Interviewer: The target is a bacterial histidine kinase, possibly just one domain of it: MTPDVDRFYRTLACEAADAIIYADAEGRIGFWNKGAERVFGFSAAEAMGQPLDIIIPQNLRERHRLGYTGTVQSGKTRYGAGDLLAVPAQRKDGTRISVEFTILPFRDRTGRILGIAAILRDVTKRFEEMKALRRAAAARQAPQPDSRRAVVAPCEERAR

The starting design is an 81-residue minibinder: GDKVIQLFDGNYYFVLIQDDSGRIRIRIYNRGRYVREHSADELDPEVRRMIENLLADPDLYDEVADDIAFLIYLEFILNAN

The two are predicted to dock like this:
Amino acid sequence: MTPDVDRFYRTLACEAADAIIYADAEGRIGFWNKGAERVFGFSAAEAMGQPLDIIIPQNLRERHRLGYTGTVQSGKTRYGAGDLLAVPAQRKDGTRISVEFTILPFRDRTGRILGIAAILRDVTKRFEEMKALRRAAAARQAPQPDSRRAVVAPCEERAR
Amino acid sequence: GDKVIQLFDGNYYFVLIQDDSGRIRIRIYNRGRYVREHSADELDPEVRRMIENLLADPDLYDEVADDIAFLIYLEFILNAN
Repeated sequence: MTPDVDRFYRTLACEAADAIIYADAEGRIGFWNKGAERVFGFSAAEAMGQPLDIIIPQNLRERHRLGYTGTVQSGKTRYGAGDLLAVPAQRKDGTRISVEFTILPFRDRTGRILGIAAILRDVTKRFEEMKALRRAAAARQAPQPDSRRAVVAPCEERAR
Repeated sequence: GDKVIQLFDGNYYFVLIQDDSGRIRIRIYNRGRYVREHSADELDPEVRRMIENLLADPDLYDEVADDIAFLIYLEFILNAN
């Protein structure tokens, strides 16, 4: 039997180790794979139809909604265009995690965004290790009176 | 002198600088190179308050630094025209 292209895509999306999610133009979850269940702690049954807010820390939800709405309305996204960022997220149990992700807008024939898919990876351990290294580097600088975690900026940092 | 706190996210780092008058500036670096500087007055008031609280109490760093770094990135890098 020749491999079925639709079965290939379905298996890849559903069984990928990384989290794969989709949200419609209003930010409601329409796809939630096994990776998303592991990373965020919500089952697919729990997540489907819910707003993306369920994985976003409360203090960041309003700004995320504004950014999401702006992307959908403008049809443009600059997010993930070569920049890798650790973004704060939240598990079902309230645990804060850091995720890296890319997005894929889904468009109709006129170019309007119908929704946005994201591929996400939990990078919490790597992110915490990198922060610890940077804090250790900052501590080797002479102590500054107002910060014990400051690091030296390259130039212009102490122009005053 | 100035109060200085550095925040990190990916290849970006952000230097929060508060002078003796209380004015707050945010210097942005990417991969060790200077990108630009902004006044905290350009930020959403809620984000500005988070920065003010961190500068007043640096022990908050572990609780809020990642959130502030991401919010600065959104305001000045991602949403810049």

What is the site like?

Designer: It combines target strand residues Leu85 to Pro88 with loops and helices bearing Arg63, Arg78, Phe127, Lys131 and Arg134. Every structure and binding effect here is a computed estimate, not a measurement.

Interviewer: The backbone of binder loop residue Ala80 hydrogen-bonds to target Arg78. Does Ala80Leu make a weaker binder?

Designer: No, a stronger one is predicted, and it becomes the parent sequence for subsequent variants. Leucine rests against that arginine, perhaps burying more surface, though the pose also shifts.

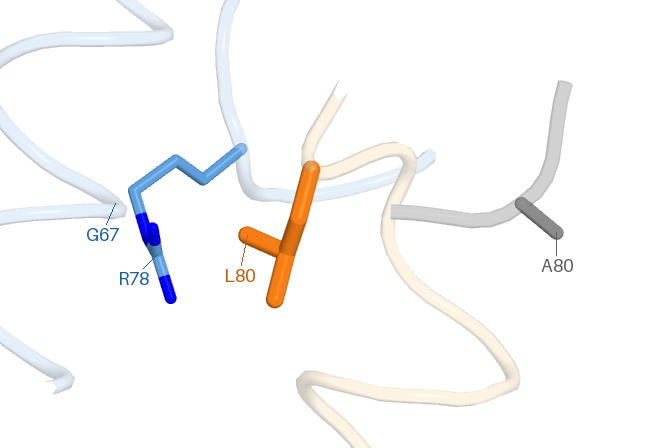
Ala80Leu near target Gly67 and Arg78, with the old binder overlaid on the new pose, old side chain gray, new orange and target residues blue. Each close-up shows one of several predicted models, with close polar atoms joined by dashes; the text goes by what most predictions agree on, which may be fewer bonds.

Interviewer: Binder loop residue Gly10 makes a backbone hydrogen bond to target Arg134, while the binder's strand residue Tyr13 has no lasting contact. After Gly10Met and Tyr13Arg, does binding go down?

Designer: No, predicted binding rises, and both are kept. Methionine retains the bond and nestles against target Leu84, Leu85, Ala86 and Val123, while arginine grazes target Arg134. The nonpolar packing may help, but neither substitution is isolated.

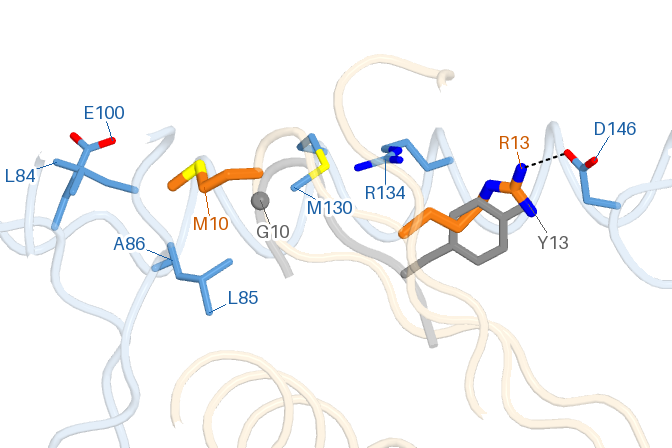
Gly10Met and Tyr13Arg near target Leu84, Leu85, Ala86 and Arg134.

Interviewer: Binder Met10 covers that patch, while Leu80 now lacks a steady partner. Which way does affinity move with Met10Gly and Leu80Ala?

Designer: Downward in the prediction, so the parent sequence stands. Glycine keeps only the backbone bond, and alanine brushes target Arg78. Lost methionine packing is a possible cause.

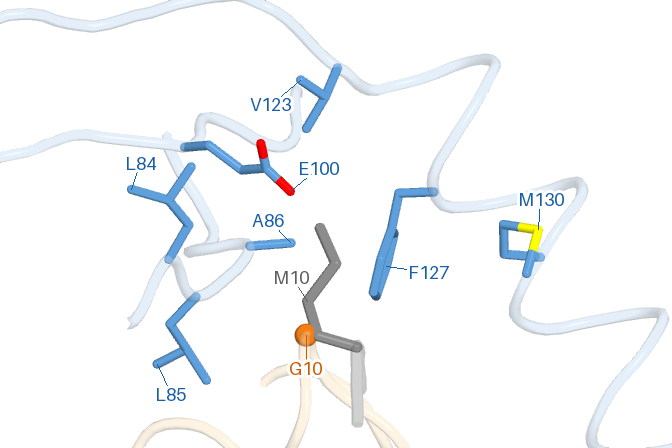
Met10Gly near target Leu84, Leu85, Ala86 and Val123.

Interviewer: Asp9, in the binder's first strand, touches target Leu85, Ala86 and Phe127 and hydrogen-bonds to the Ala86 backbone. Does Asp9Ser strengthen binding?

Designer: No, modelled binding weakens, and the variant is dropped. Serine preserves the hydrogen bond but loses the packing, presumably because it is smaller.

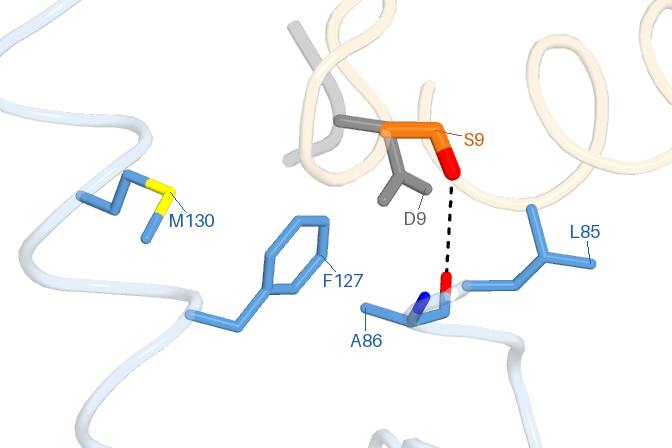
Asp9Ser near target Leu85, Ala86 and Phe127.

Interviewer: In the binder, strand residue Asn30 hydrogen-bonds to target Asp83, while Arg27 and Gly32 make no stable target contact. True or false: Arg27Asn, Asn30Leu and Gly32Tyr would favor binding.

Designer: False; predicted binding is about the same, so none is kept. Asparagine meets target Arg148, leucine leans on target Asp83, and tyrosine finds no partner. New packing may offset the lost bond.

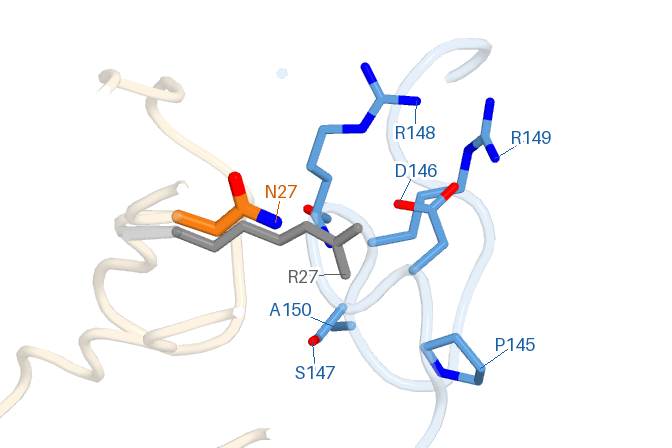
Arg27Asn near target Pro145 through Ala150.

Interviewer: Binder Asp9 still holds the target strand, helical Tyr73 touches target Leu85, and binder Leu80 is unengaged. Are Asp9Ser, Tyr73Ile and Leu80Ala together enhancing, neutral or detrimental?

Designer: Enhancing, as computed, and all carry forward. Serine bonds to target Ala86, isoleucine touches target Leu85, and alanine meets target Lys76 and Thr77. The pose shifts, and binder Phe70 reaches target His64. Since Asp9Ser alone is unfavorable, the gain probably depends on its companions and the new seating.

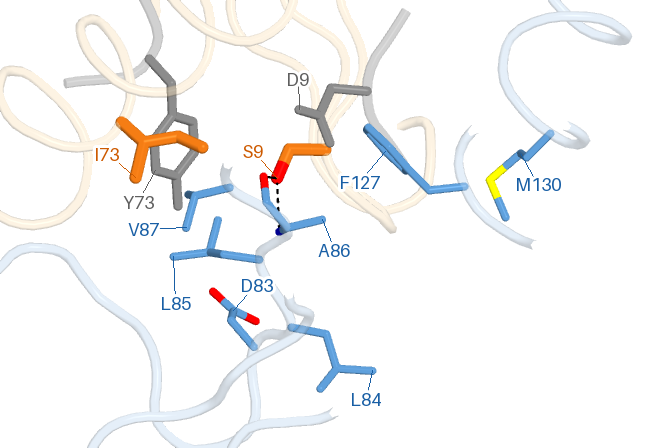
Asp9Ser and Tyr73Ile near target Leu85, Ala86 and Val87.

Interviewer: Asp66, in the binder's second helix, touches target Phe127 and forms a salt bridge with target Lys131, close to the target's like-charged Glu128. Does Asp66Ala weaken binding?

Designer: No, predicted binding is roughly unchanged, and aspartate stays. Alanine only skims target Pro88, Arg96 and Phe127. Losing attraction and repulsion together may cancel out.

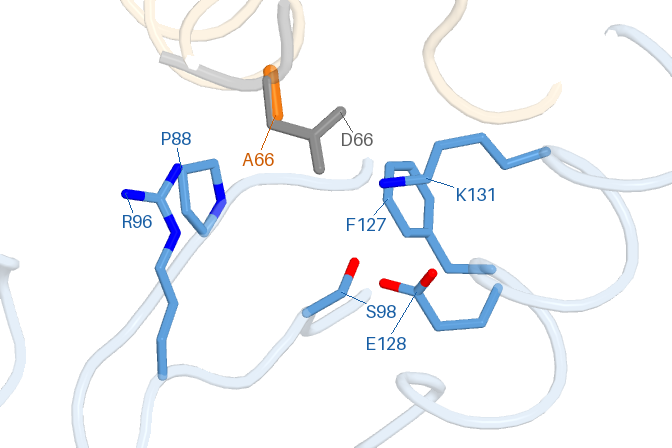
Asp66Ala near target Phe127, Glu128 and Lys131.

Interviewer: Binder Asp66 thus keeps its bridge, and Met10 lies against target Leu84 to Ala86, Glu100 and Phe127. After Met10Gly and Asp66Tyr, does binding fall?

Designer: No, it is expected to rise, giving a new parent sequence. Tyrosine lies across target Ala86, Val87, Pro88, Ser98 and Phe127, hydrogen-bonding to Ser98 and the Val87 backbone. Glycine makes little contact, but binder Asn11 now pairs backbones with target Leu84. The ring plausibly suits this largely nonpolar patch while glycine lets the loop settle.

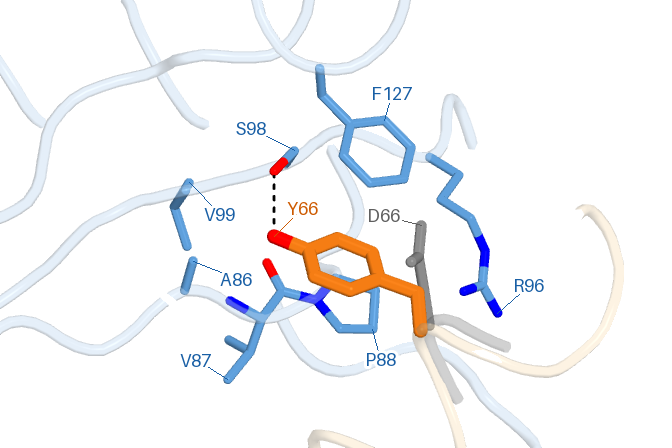
Asp66Tyr near target Val87, Pro88, Ser98 and Phe127.

Interviewer: On the binder's helices, Glu46 pairs with target Arg63, while Asp62 touches target Lys131 and pairs with target Arg134 and Arg135. Where does affinity go with Glu46Pro and Asp62Ser?

Designer: Downward, by prediction, so neither is adopted. Both new residues make only glancing contact. Losing salt bridges to these basic patches probably hurts, and proline may also disturb its helix.

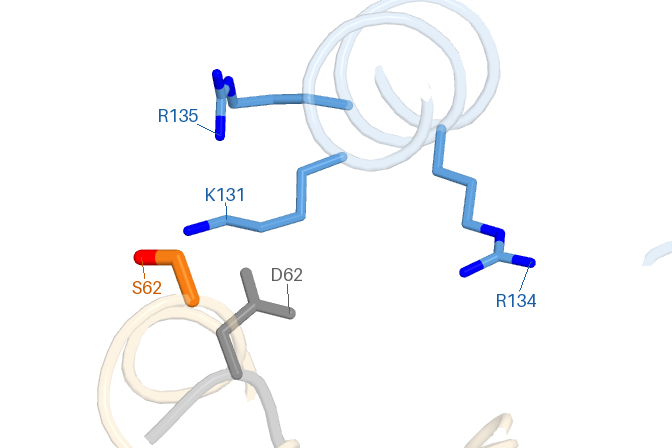
Asp62Ser near target Lys131, Arg134 and Arg135.

Interviewer: Binder Gly10 grazes target Leu84 to Ala86, and binder loop residue Asp44 salt-bridges to target Arg63. Do Gly10Asn and Asp44His bring stronger binding?

Designer: No, computed binding weakens greatly, and the parent sequence stays. Asparagine hydrogen-bonds to target Ala86, Glu100 and Arg134, but histidine hardly reaches target Arg63, and binder Asn11 releases target Leu84. The lost bridge and backbone pairing may outweigh the new bonds.

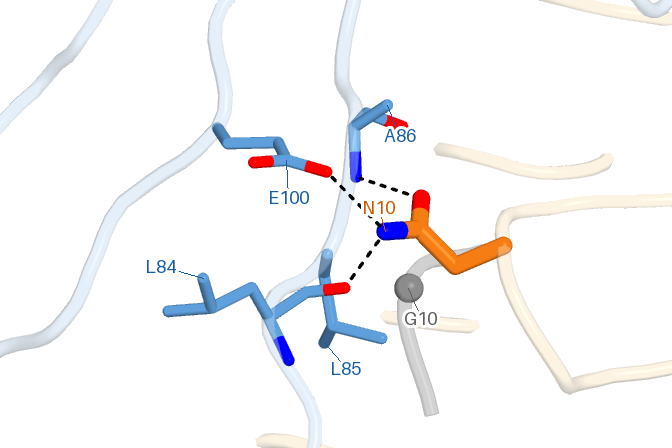
Gly10Asn near target Leu84, Leu85, Ala86 and Glu100.

Interviewer: Binder Tyr66 covers the patch around target Pro88, binder Phe70 touches target Ile56, Leu60, His64, Val87 and Pro88, and binder Ala80 meets target Lys76 to Arg78. True or false: Tyr66Trp, Phe70Lys and Ala80Tyr would favor binding.

Designer: False; they are predicted to disfavor it sharply and are discarded. Tryptophan preserves its position's contacts, while tyrosine covers the same target loop without the backbone bond to Arg78. Lysine loses target Ile56 and His64. Its charge in nonpolar surroundings is my main suspect, though it is not isolated.

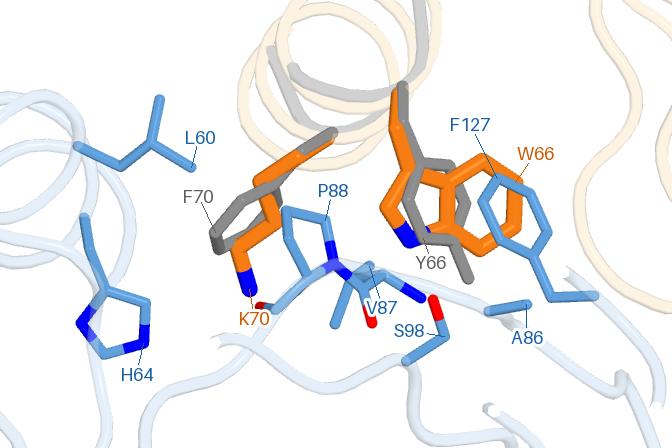
Tyr66Trp and Phe70Lys near target Leu60, His64, Val87 and Pro88.

Interviewer: Binder strand residue His38 brushes target Arg78, and binder Tyr66 bonds to target Val87 and Ser98. How would you classify His38Phe with Tyr66Asp?

Designer: Detrimental to modelled affinity, so neither is retained. Phenylalanine has no steady contact, and aspartate reaches only target Phe127 and Lys131. The restored salt bridge seems a poor exchange for tyrosine's packing and hydrogen bonds.

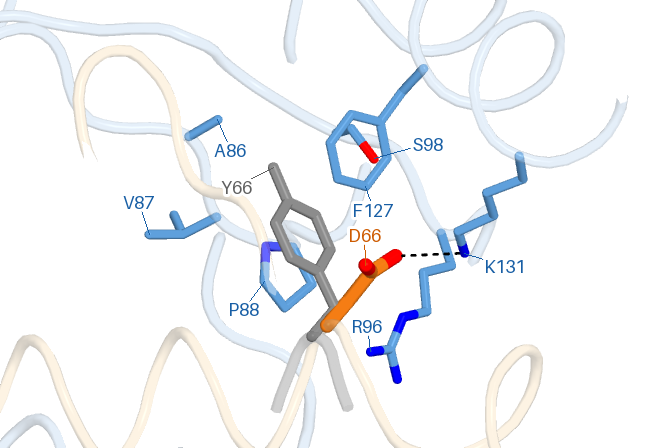
Tyr66Asp near target Val87, Ser98, Phe127 and Lys131.

Interviewer: Binder loop residue Asn11 hydrogen-bonds to target Leu84, and binder Ala80 adjoins target Lys76 to Arg78. Do Asn11Tyr and Ala80Gln make a weaker binder?

Designer: No, predicted binding is about level, and the parent sequence remains. Tyrosine touches target Asp83 and Leu84 and preserves the backbone pairing, which may matter more than the side chain. Glutamine trades a backbone bond to target Arg78 for packing.

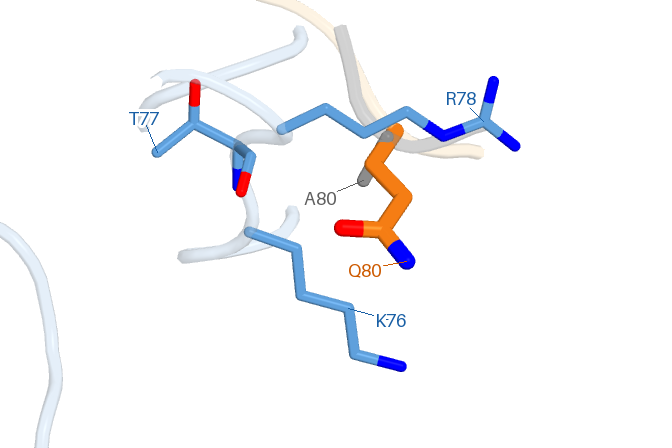
Ala80Gln near target Lys76, Thr77 and Arg78.

Interviewer: Binder Tyr66 spans the target strand patch, and binder Ala80 bonds to target Arg78. After Tyr66Asp and Ala80Pro, does binding go down?

Designer: Yes, in the prediction, so both are set aside. Aspartate only pairs with target Lys131, and proline only touches target Lys76. Losing the ring is again a likely cause, though proline may contribute.

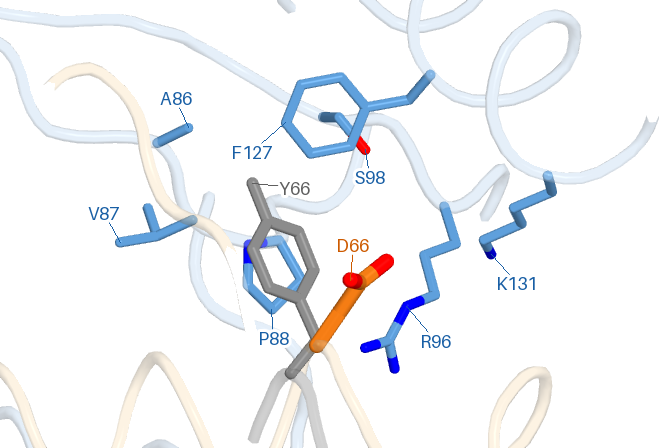
Tyr66Asp near target Ala86, Pro88, Ser98 and Lys131.

Interviewer: Binder Gly10 skims target Leu84 to Ala86. The binder's helical Leu78 rests on target Tyr79, with backbone bonds to target Thr71 and Thr77. Which way does affinity move with Gly10Phe and Leu78Ser?

Designer: Steeply downward, as computed, so neither is kept. Phenylalanine packs widely, including against target Leu84, Val123 and Phe127, but the pose shifts and binder Asn11 loses its backbone pairing. Serine keeps only the bond to target Thr77. Both a displaced loop and lost leucine packing could be responsible.

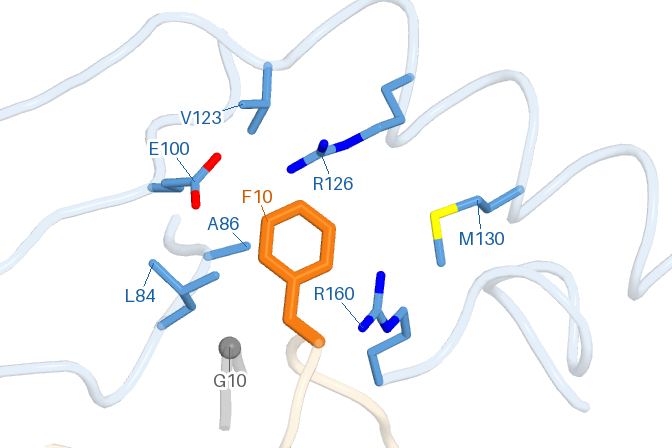
Gly10Phe near target Leu84, Val123, Arg126 and Met130.

Interviewer: Which design ranks highest overall?

Designer: The one carrying Asp9Ser, Tyr13Arg, Asp66Tyr and Tyr73Ile, with a confidently modelled interface and far better predicted binding than the start: GDKVIQLFSGNYRFVLIQDDSGRIRIRIYNRGRYVREHSADELDPEVRRMIENLLADPDLYDEVAYDIAFLIILEFILNAN

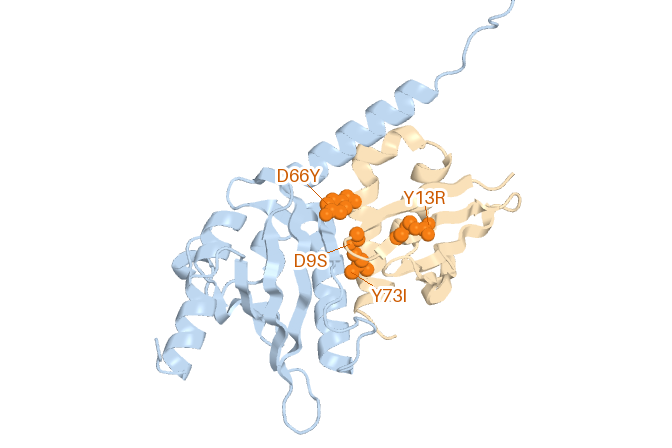
The final complex, with the target pale blue, the binder pale orange and side chains differing from the start as orange spheres.

Interviewer: What does this target want from a binder?

Designer: The predictions favor a binder helix with a hydrogen-bonding aromatic at 66 and nonpolar side chains at 70, 73 and 78, covering target Leu85 to Pro88, Leu60 and Tyr79. Around it, they favor acids at binder positions 44 and 46 facing target Arg63, at 62 facing target Arg134 and Arg135, and at 67 facing target Arg96.

They also favor backbone pairing between binder position 11 and target Leu84. Methionine fits binder position 10 in an earlier pose, but glycine appears preferable once binder Tyr66 is present. Variants that put charge at binder position 70, shrink 78 or remove the arginine-facing acids fare worse, although each of those warnings rests on combined substitutions.